Design review of a minibinder against a WYL domain-containing protein

A tyrosine on a long loop stood out at the binding site of the target, a WYL domain-containing protein from Ectothiorhodospiraceae. The starting design, an 85-residue minibinder, laid its second helix against this tyrosine and used its first two helices to cover a neighbouring, largely hydrophobic patch. All structures and binding changes here were computed, not measured.

Target sequence: MDKSSFRENTRYAIALKDEKGKVRPANIYVYKLHDDFMVARFTDKSGTLHKIAYGDVTKIVKSTEVDPKARFFVPEILLAAKTWQGRTSMQAYGSSPRVGK

Starting binder sequence: SPEDEEQAKNLLEIKGVTVDRLNAAESKEQKIKVLTVLIDAFKFLYFLFTPKNQKAFYNLVRDITEKYSPSYVEVFEREYRKLVQ

Each mutant was made by editing the best design so far and was compared with it.

Mutant 1. N10R/L48F replaced the binder's Asn10, which lay against target Ile77, and Leu48, which touched target Thr83. This form of the binder was predicted to grip the target far less tightly. It could not be placed reliably, and either larger side chain may have crowded the patch.

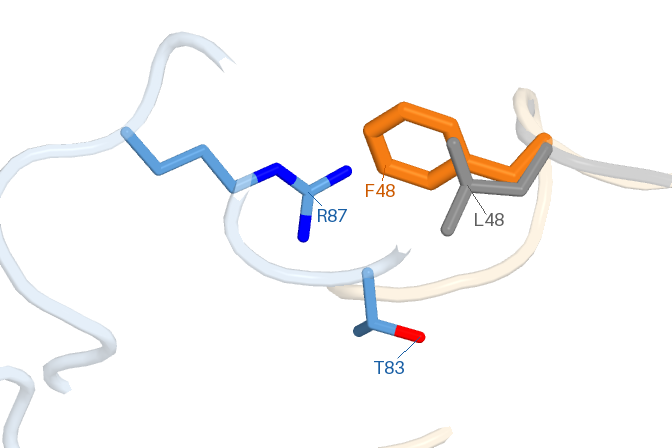
L48F overlaid on the earlier pose near target Thr83 and Arg87, with the old side chain gray, the new one orange and target residues blue. In every panel, a dashed line is a polar contact in that particular model; the description keeps to bonds found in a majority of the models.

Mutant 2. F49R changed a binder loop residue that rested on target Ile77. Carrying it, the binder was greatly impaired in predicted binding. No dependable pose emerged, probably because a charged arginine is a poor substitute for an aromatic ring against isoleucine.

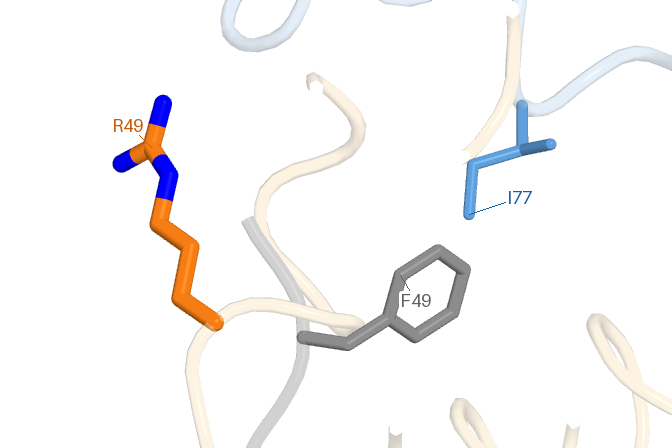
F49R beside target Ile77.

Mutant 3. R21N/L48Y altered binder Arg21, which hydrogen-bonded to the target's Phe73 backbone and touched Ser95 and Val99, and binder Leu48, beside target Thr83. Modelled binding got worse, and the pose was uncertain. Asparagine may have been too short to reach that backbone, although the bulkier tyrosine could also have been responsible.

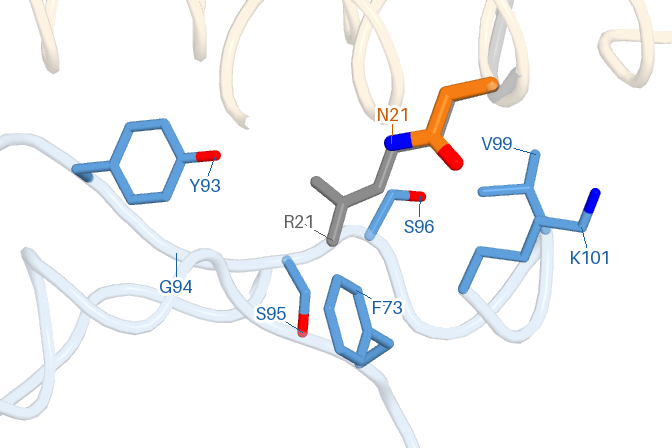
R21N overlaid on the earlier pose, with target Phe73, Ser95 and Val99.

Mutant 4. R21K/F44Q changed the same arginine and binder Phe44, which sat among target Leu78, Thr83, Trp84, Arg87 and Met90. Versus the starting design, it was predicted to bind about equally well and was not kept. In a shifted pose, Lys21 hydrogen-bonded to the backbone of target Gly94, while Gln44 retained contact with target Met90 and a backbone hydrogen bond to Arg87. The rearrangement may have offset the lost ring.

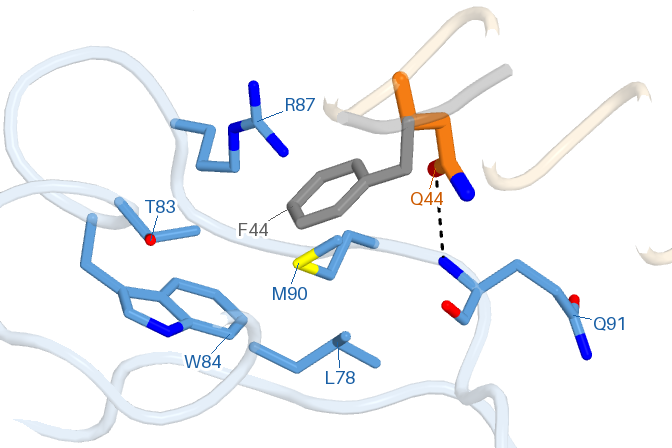
F44Q among target Leu78, Thr83, Trp84, Arg87 and Met90.

Mutant 5. I14Y replaced a first-helix residue nestled against target Pro75 and Ile77. The I14Y form was expected to hold the target far less tightly. No reliable placement was found, and the tyrosine may have been too large or polar for this hydrophobic spot.

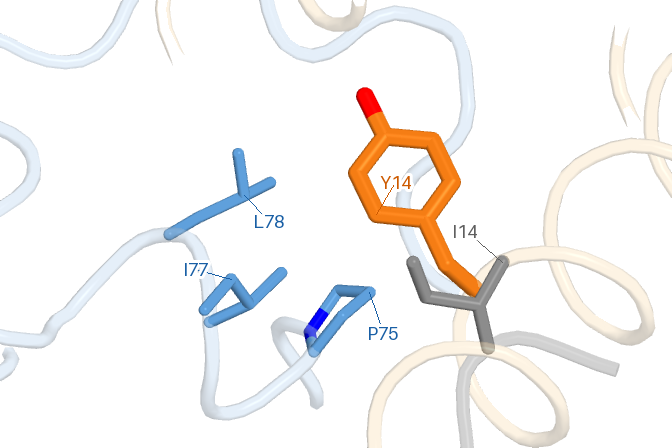
I14Y beside target Pro75, Ile77 and Leu78.

Mutant 6. N10H/A41I changed binder Asn10, on target Ile77, and binder Ala41, on the target's loop tyrosine, Tyr93. With both edits, predicted binding improved, and they were carried forward. The pose shifted, leaving His10 on target Ile77 and bringing Ile41 against target Leu78. Added hydrophobic bulk plausibly helped, but neither edit was tested alone.

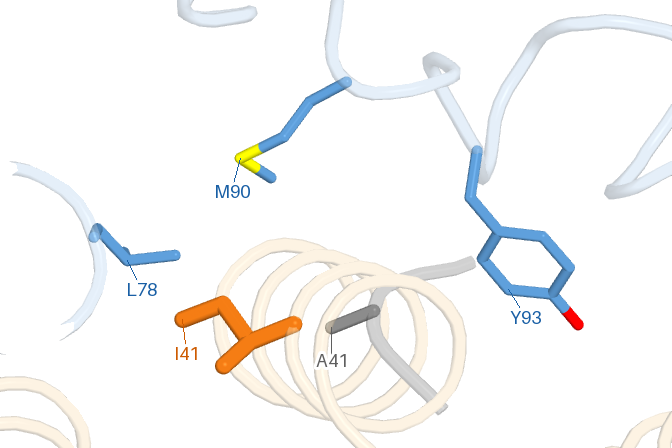
A41I with target Leu78, Met90 and Tyr93.

Mutant 7. T36W enlarged a second-helix residue that now touched target Tyr93. Computed binding stayed about where it was, and the edit was dropped. The tryptophan met target Pro97 instead, while binder Glu13 lost its packing against target Glu76, so gains and losses may have cancelled.

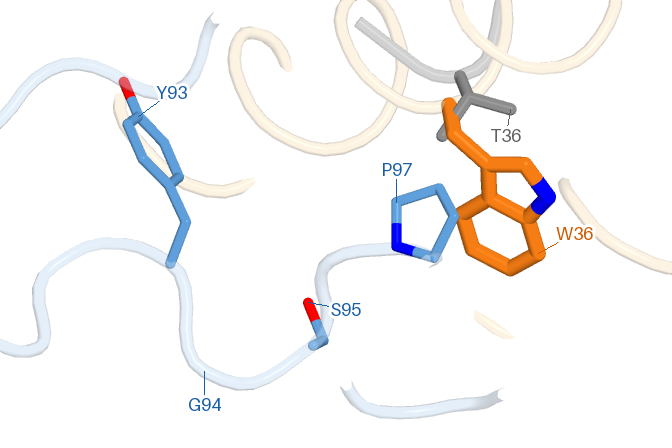
T36W near target Tyr93 and Pro97.

Mutant 8. V37Y replaced a second-helix valine that had no consistent target contact in the current pose. Versus the best design so far, it was predicted to bind far better and was kept. The tyrosine reached target Met90, Ser96 and Pro97, apparently filling a space between loops that valine could not span.

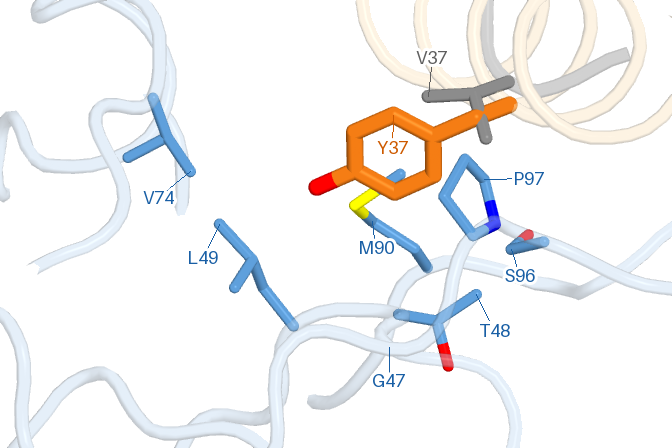
V37Y among target Gly47, Thr48, Met90, Ser96 and Pro97.

Mutant 9. V34M/I41M changed binder Val34, on target Pro97, and binder Ile41, on target Leu78. This form gripped about as tightly in the model and was not retained. Met34 found no stable partner, whereas Met41 touched target Pro75 and Leu78. Binder Asp40 gained contact with target Tyr93 but lost its hydrogen bond to Ser96, which suggested a roughly even trade overall.

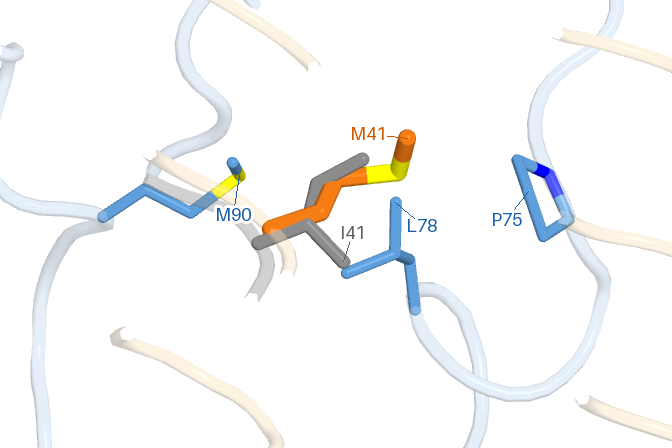
I41M beside target Pro75, Leu78 and Met90.

Mutant 10. F44A/E79V removed the binder ring lodged by target Leu78, Trp84 and Met90, along with a fourth-helix glutamate touching target Tyr93. Carrying the pair, the binder was severely impaired in modelled binding. Ala44 reached only target Met90, Val79 had no lasting contact, and the pose moved so that the binder's first helix met target Tyr93. An emptied pocket was a likely cause, though glutamine had been tolerated there in mutant 4 and E79V may have contributed.

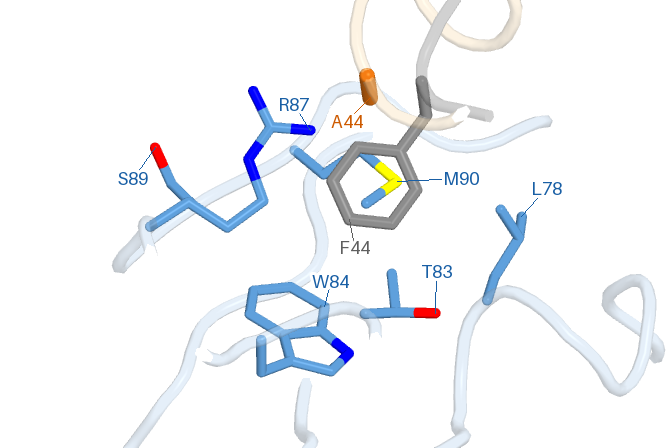
F44A among target Leu78, Thr83, Trp84, Arg87 and Met90.

Mutant 11. K33W/D40S changed binder Lys33, on target Pro97, and binder Asp40, which touched target Ala92 and hydrogen-bonded to Ser96 and the Tyr93 backbone. Predicted binding got better, and both edits were kept. Trp33 hydrogen-bonded to the target's Ser46 backbone and settled among Phe72, Ser96, Pro97 and Val99. Ser40 bonded to the backbone of target Gln91, and binder Lys43 to target Tyr93. An indole, with its broad face and NH donor, probably suited these loops, but its share of the gain was not isolated.

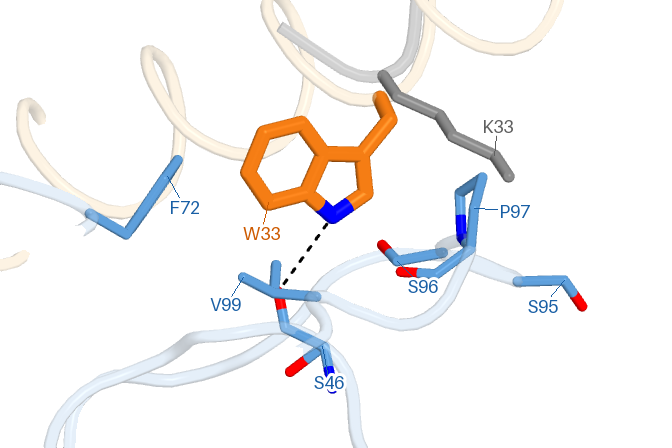
K33W with target Ser46, Phe72, Ser96, Pro97 and Val99.

Mutant 12. Y37G/S40N replaced binder Tyr37, now hydrogen-bonded to the target's Gly47 backbone and resting on Thr48 and Met90, and binder Ser40, which met target Gln91 and Tyr93. Against the best design so far, it was predicted to bind far worse. In a shifted pose, Gly37 only grazed the target and Asn40 lay against target Gln91, while binder Trp33 lost its bond to target Ser46. Glycine probably left a cavity and may also have loosened the helix.

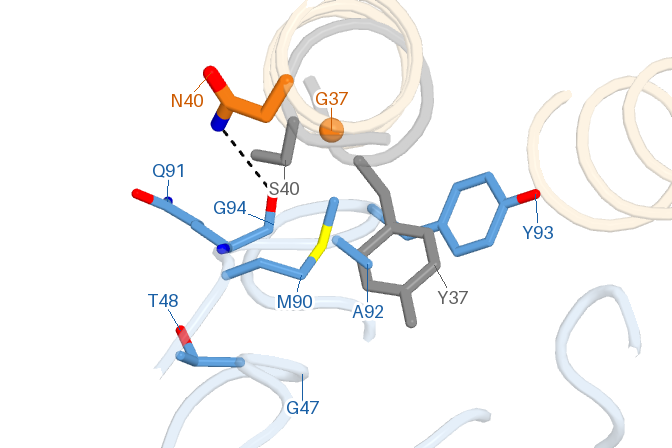
Y37G/S40N near target Gly47, Thr48, Met90, Gln91 and Tyr93.

Mutant 13. H10I/F44E altered binder His10, on target Ile77, and binder Phe44, in the pocket around target Trp84. This form was computed to grip far less tightly and had no trustworthy pose. Burying a carboxylate in a largely nonpolar pocket was a likely penalty, although H10I could not be excluded.

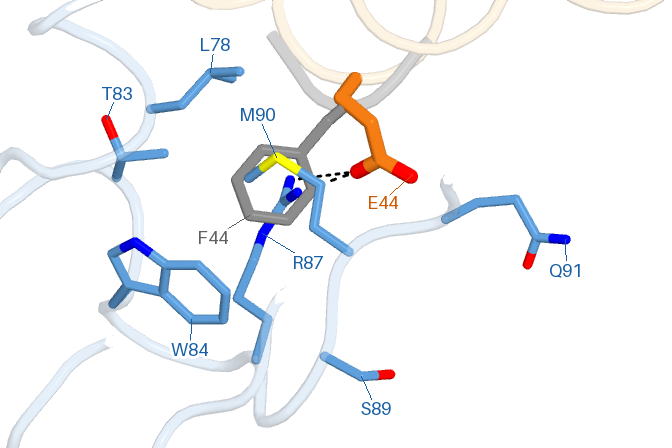
F44E among target Leu78, Trp84, Arg87 and Met90.

Mutant 14. I39W enlarged a second-helix residue lying against target Tyr93. Carrying it, the binder improved in predicted binding, and the edit was retained. Trp39 kept the same partner and binder Ile41 gained contact with target Pro75, although binder Lys43 lost its hydrogen bond to target Tyr93. The wider aromatic surface may have covered the tyrosine better.

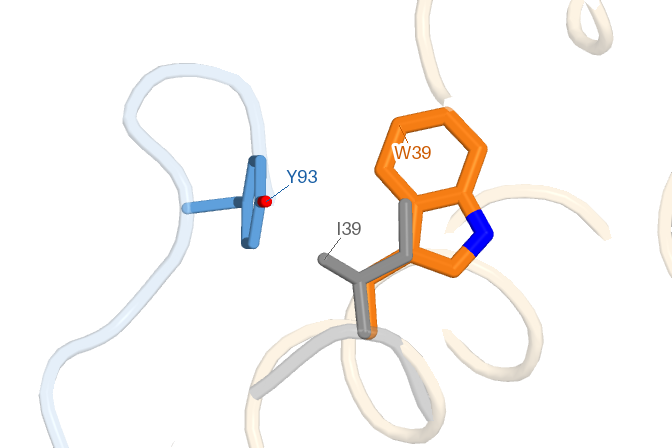
I39W beside target Tyr93.

Mutant 15. E29P changed a residue early in the binder's second helix that only brushed target Pro97. Modelled binding got much worse, with no reliable pose. So slight a contact did not explain the loss, but proline may have disturbed the helix.

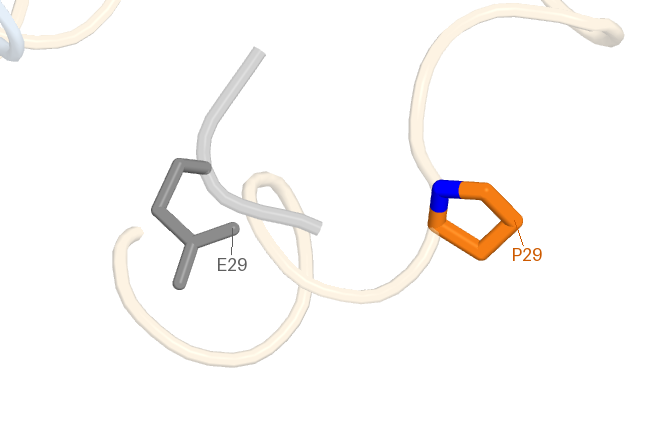
E29P overlaid on the earlier pose, with no target residue near enough to draw.

Mutant 16. H10L/Y37T replaced binder His10, on target Ile77, and binder Tyr37, against target Gly47, Thr48 and Met90. Versus the best design so far, it was expected to bind far worse, and its placement was uncertain. Threonine probably lacked the tyrosine's reach, though H10L may have added to the loss.

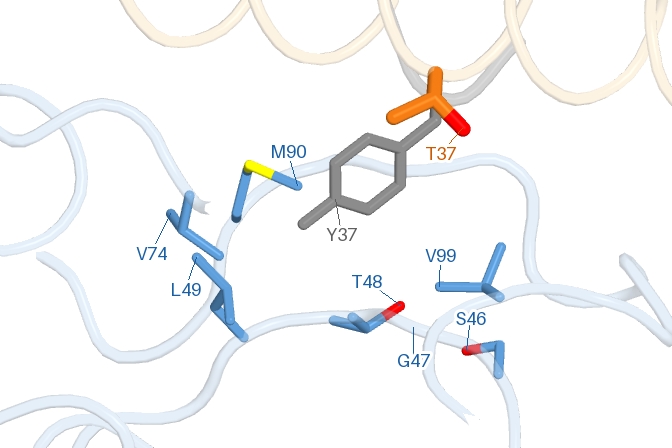
Y37T near target Gly47, Thr48 and Met90.

Mutant 17. W33K/W39I restored the starting residues in place of binder Trp33, which met target Ser46, Phe72, Ser96, Pro97 and Val99, and binder Trp39, on target Tyr93. This form was predicted to grip less tightly. Lys33 merely skimmed target Ser96, while Ile39 still touched target Tyr93. The result fitted a benefit from large aromatics, although undoing I39W could alone have caused a decline.

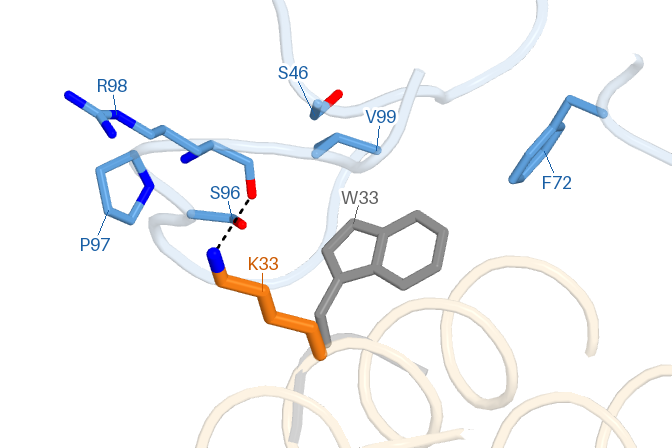
W33K with target Ser46, Phe72, Ser96, Pro97 and Val99.

Mutant 18. H10W enlarged the binder ring resting on target Ile77. With this edit, the binder was impaired in computed binding. Trp10 touched target Ile77 and Lys82, but binder Phe49 lost contact with that isoleucine, and binder Ser40 switched its hydrogen bond from target Gln91 to Tyr93. The indole may have displaced a more useful neighbour.

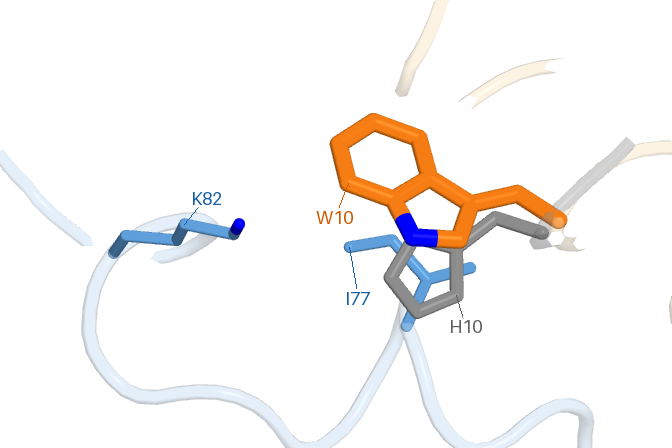
H10W beside target Ile77 and Lys82.

Mutant 19. Y37I replaced only the binder tyrosine that bonded to target Gly47 and lay against Thr48 and Met90. Predicted binding got far worse. Ile37 touched just target Gly47, and binder Trp33 lost its bond to target Ser46 and its contacts with Phe72 and Ser96. Hydrophobicity alone seemed insufficient, and the tyrosine probably also helped to seat the tryptophan.

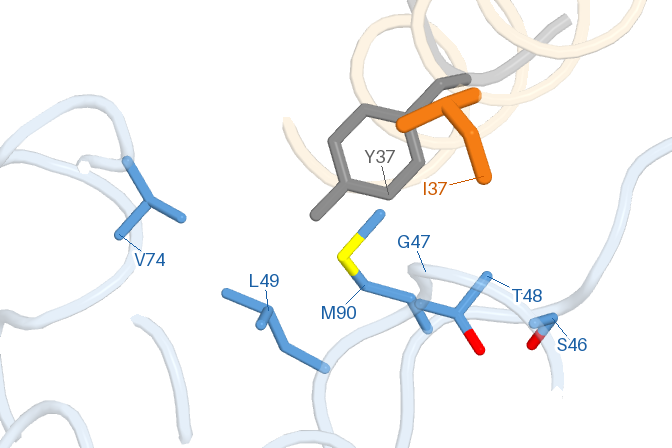
Y37I near target Ser46, Gly47, Thr48 and Met90.

The best design overall was mutant 14, which carried N10H/K33W/V37Y/I39W/D40S/A41I and was predicted to bind far better than the starting design.

Final binder sequence: SPEDEEQAKHLLEIKGVTVDRLNAAESKEQKIWVLTYLWSIFKFLYFLFTPKNQKAFYNLVRDITEKYSPSYVEVFEREYRKLVQ

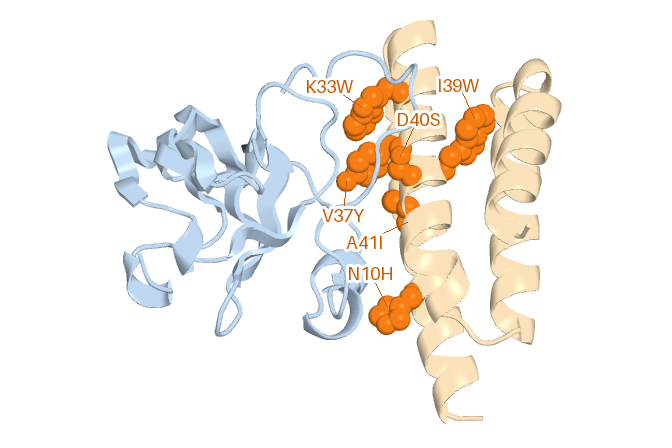
The final complex, with the target pale blue, the binder pale orange and side chains that differ from the start as orange spheres.

The predictions favored a binder whose second helix presented large aromatic side chains to the target's loops. The clearest case was tyrosine at position 37, which reached target Met90 and the Gly47 backbone. Tryptophan at 39 helped on its own against target Tyr93. Tryptophan at 33, by target Phe72 and Pro97, was favored together with serine at 40, as was isoleucine at 41 together with histidine at 10.

On the hydrophobic patch, the preferred design kept binder Ile14, Val17, Leu45, Leu48 and Phe49 over target Pro75, Ile77, Leu78 and Thr83. Binder Phe44 filled the pocket by target Trp84, while binder Glu13 and Arg21 hydrogen-bonded to the target backbone. Single edits argued against tryptophan at binder position 10, tyrosine at 14, proline at 29, isoleucine at 37 and arginine at 49. Less certainly, since the edits came in pairs, the predictions also disfavored small residues at 37, alanine or glutamate at 44 and aromatics at 48.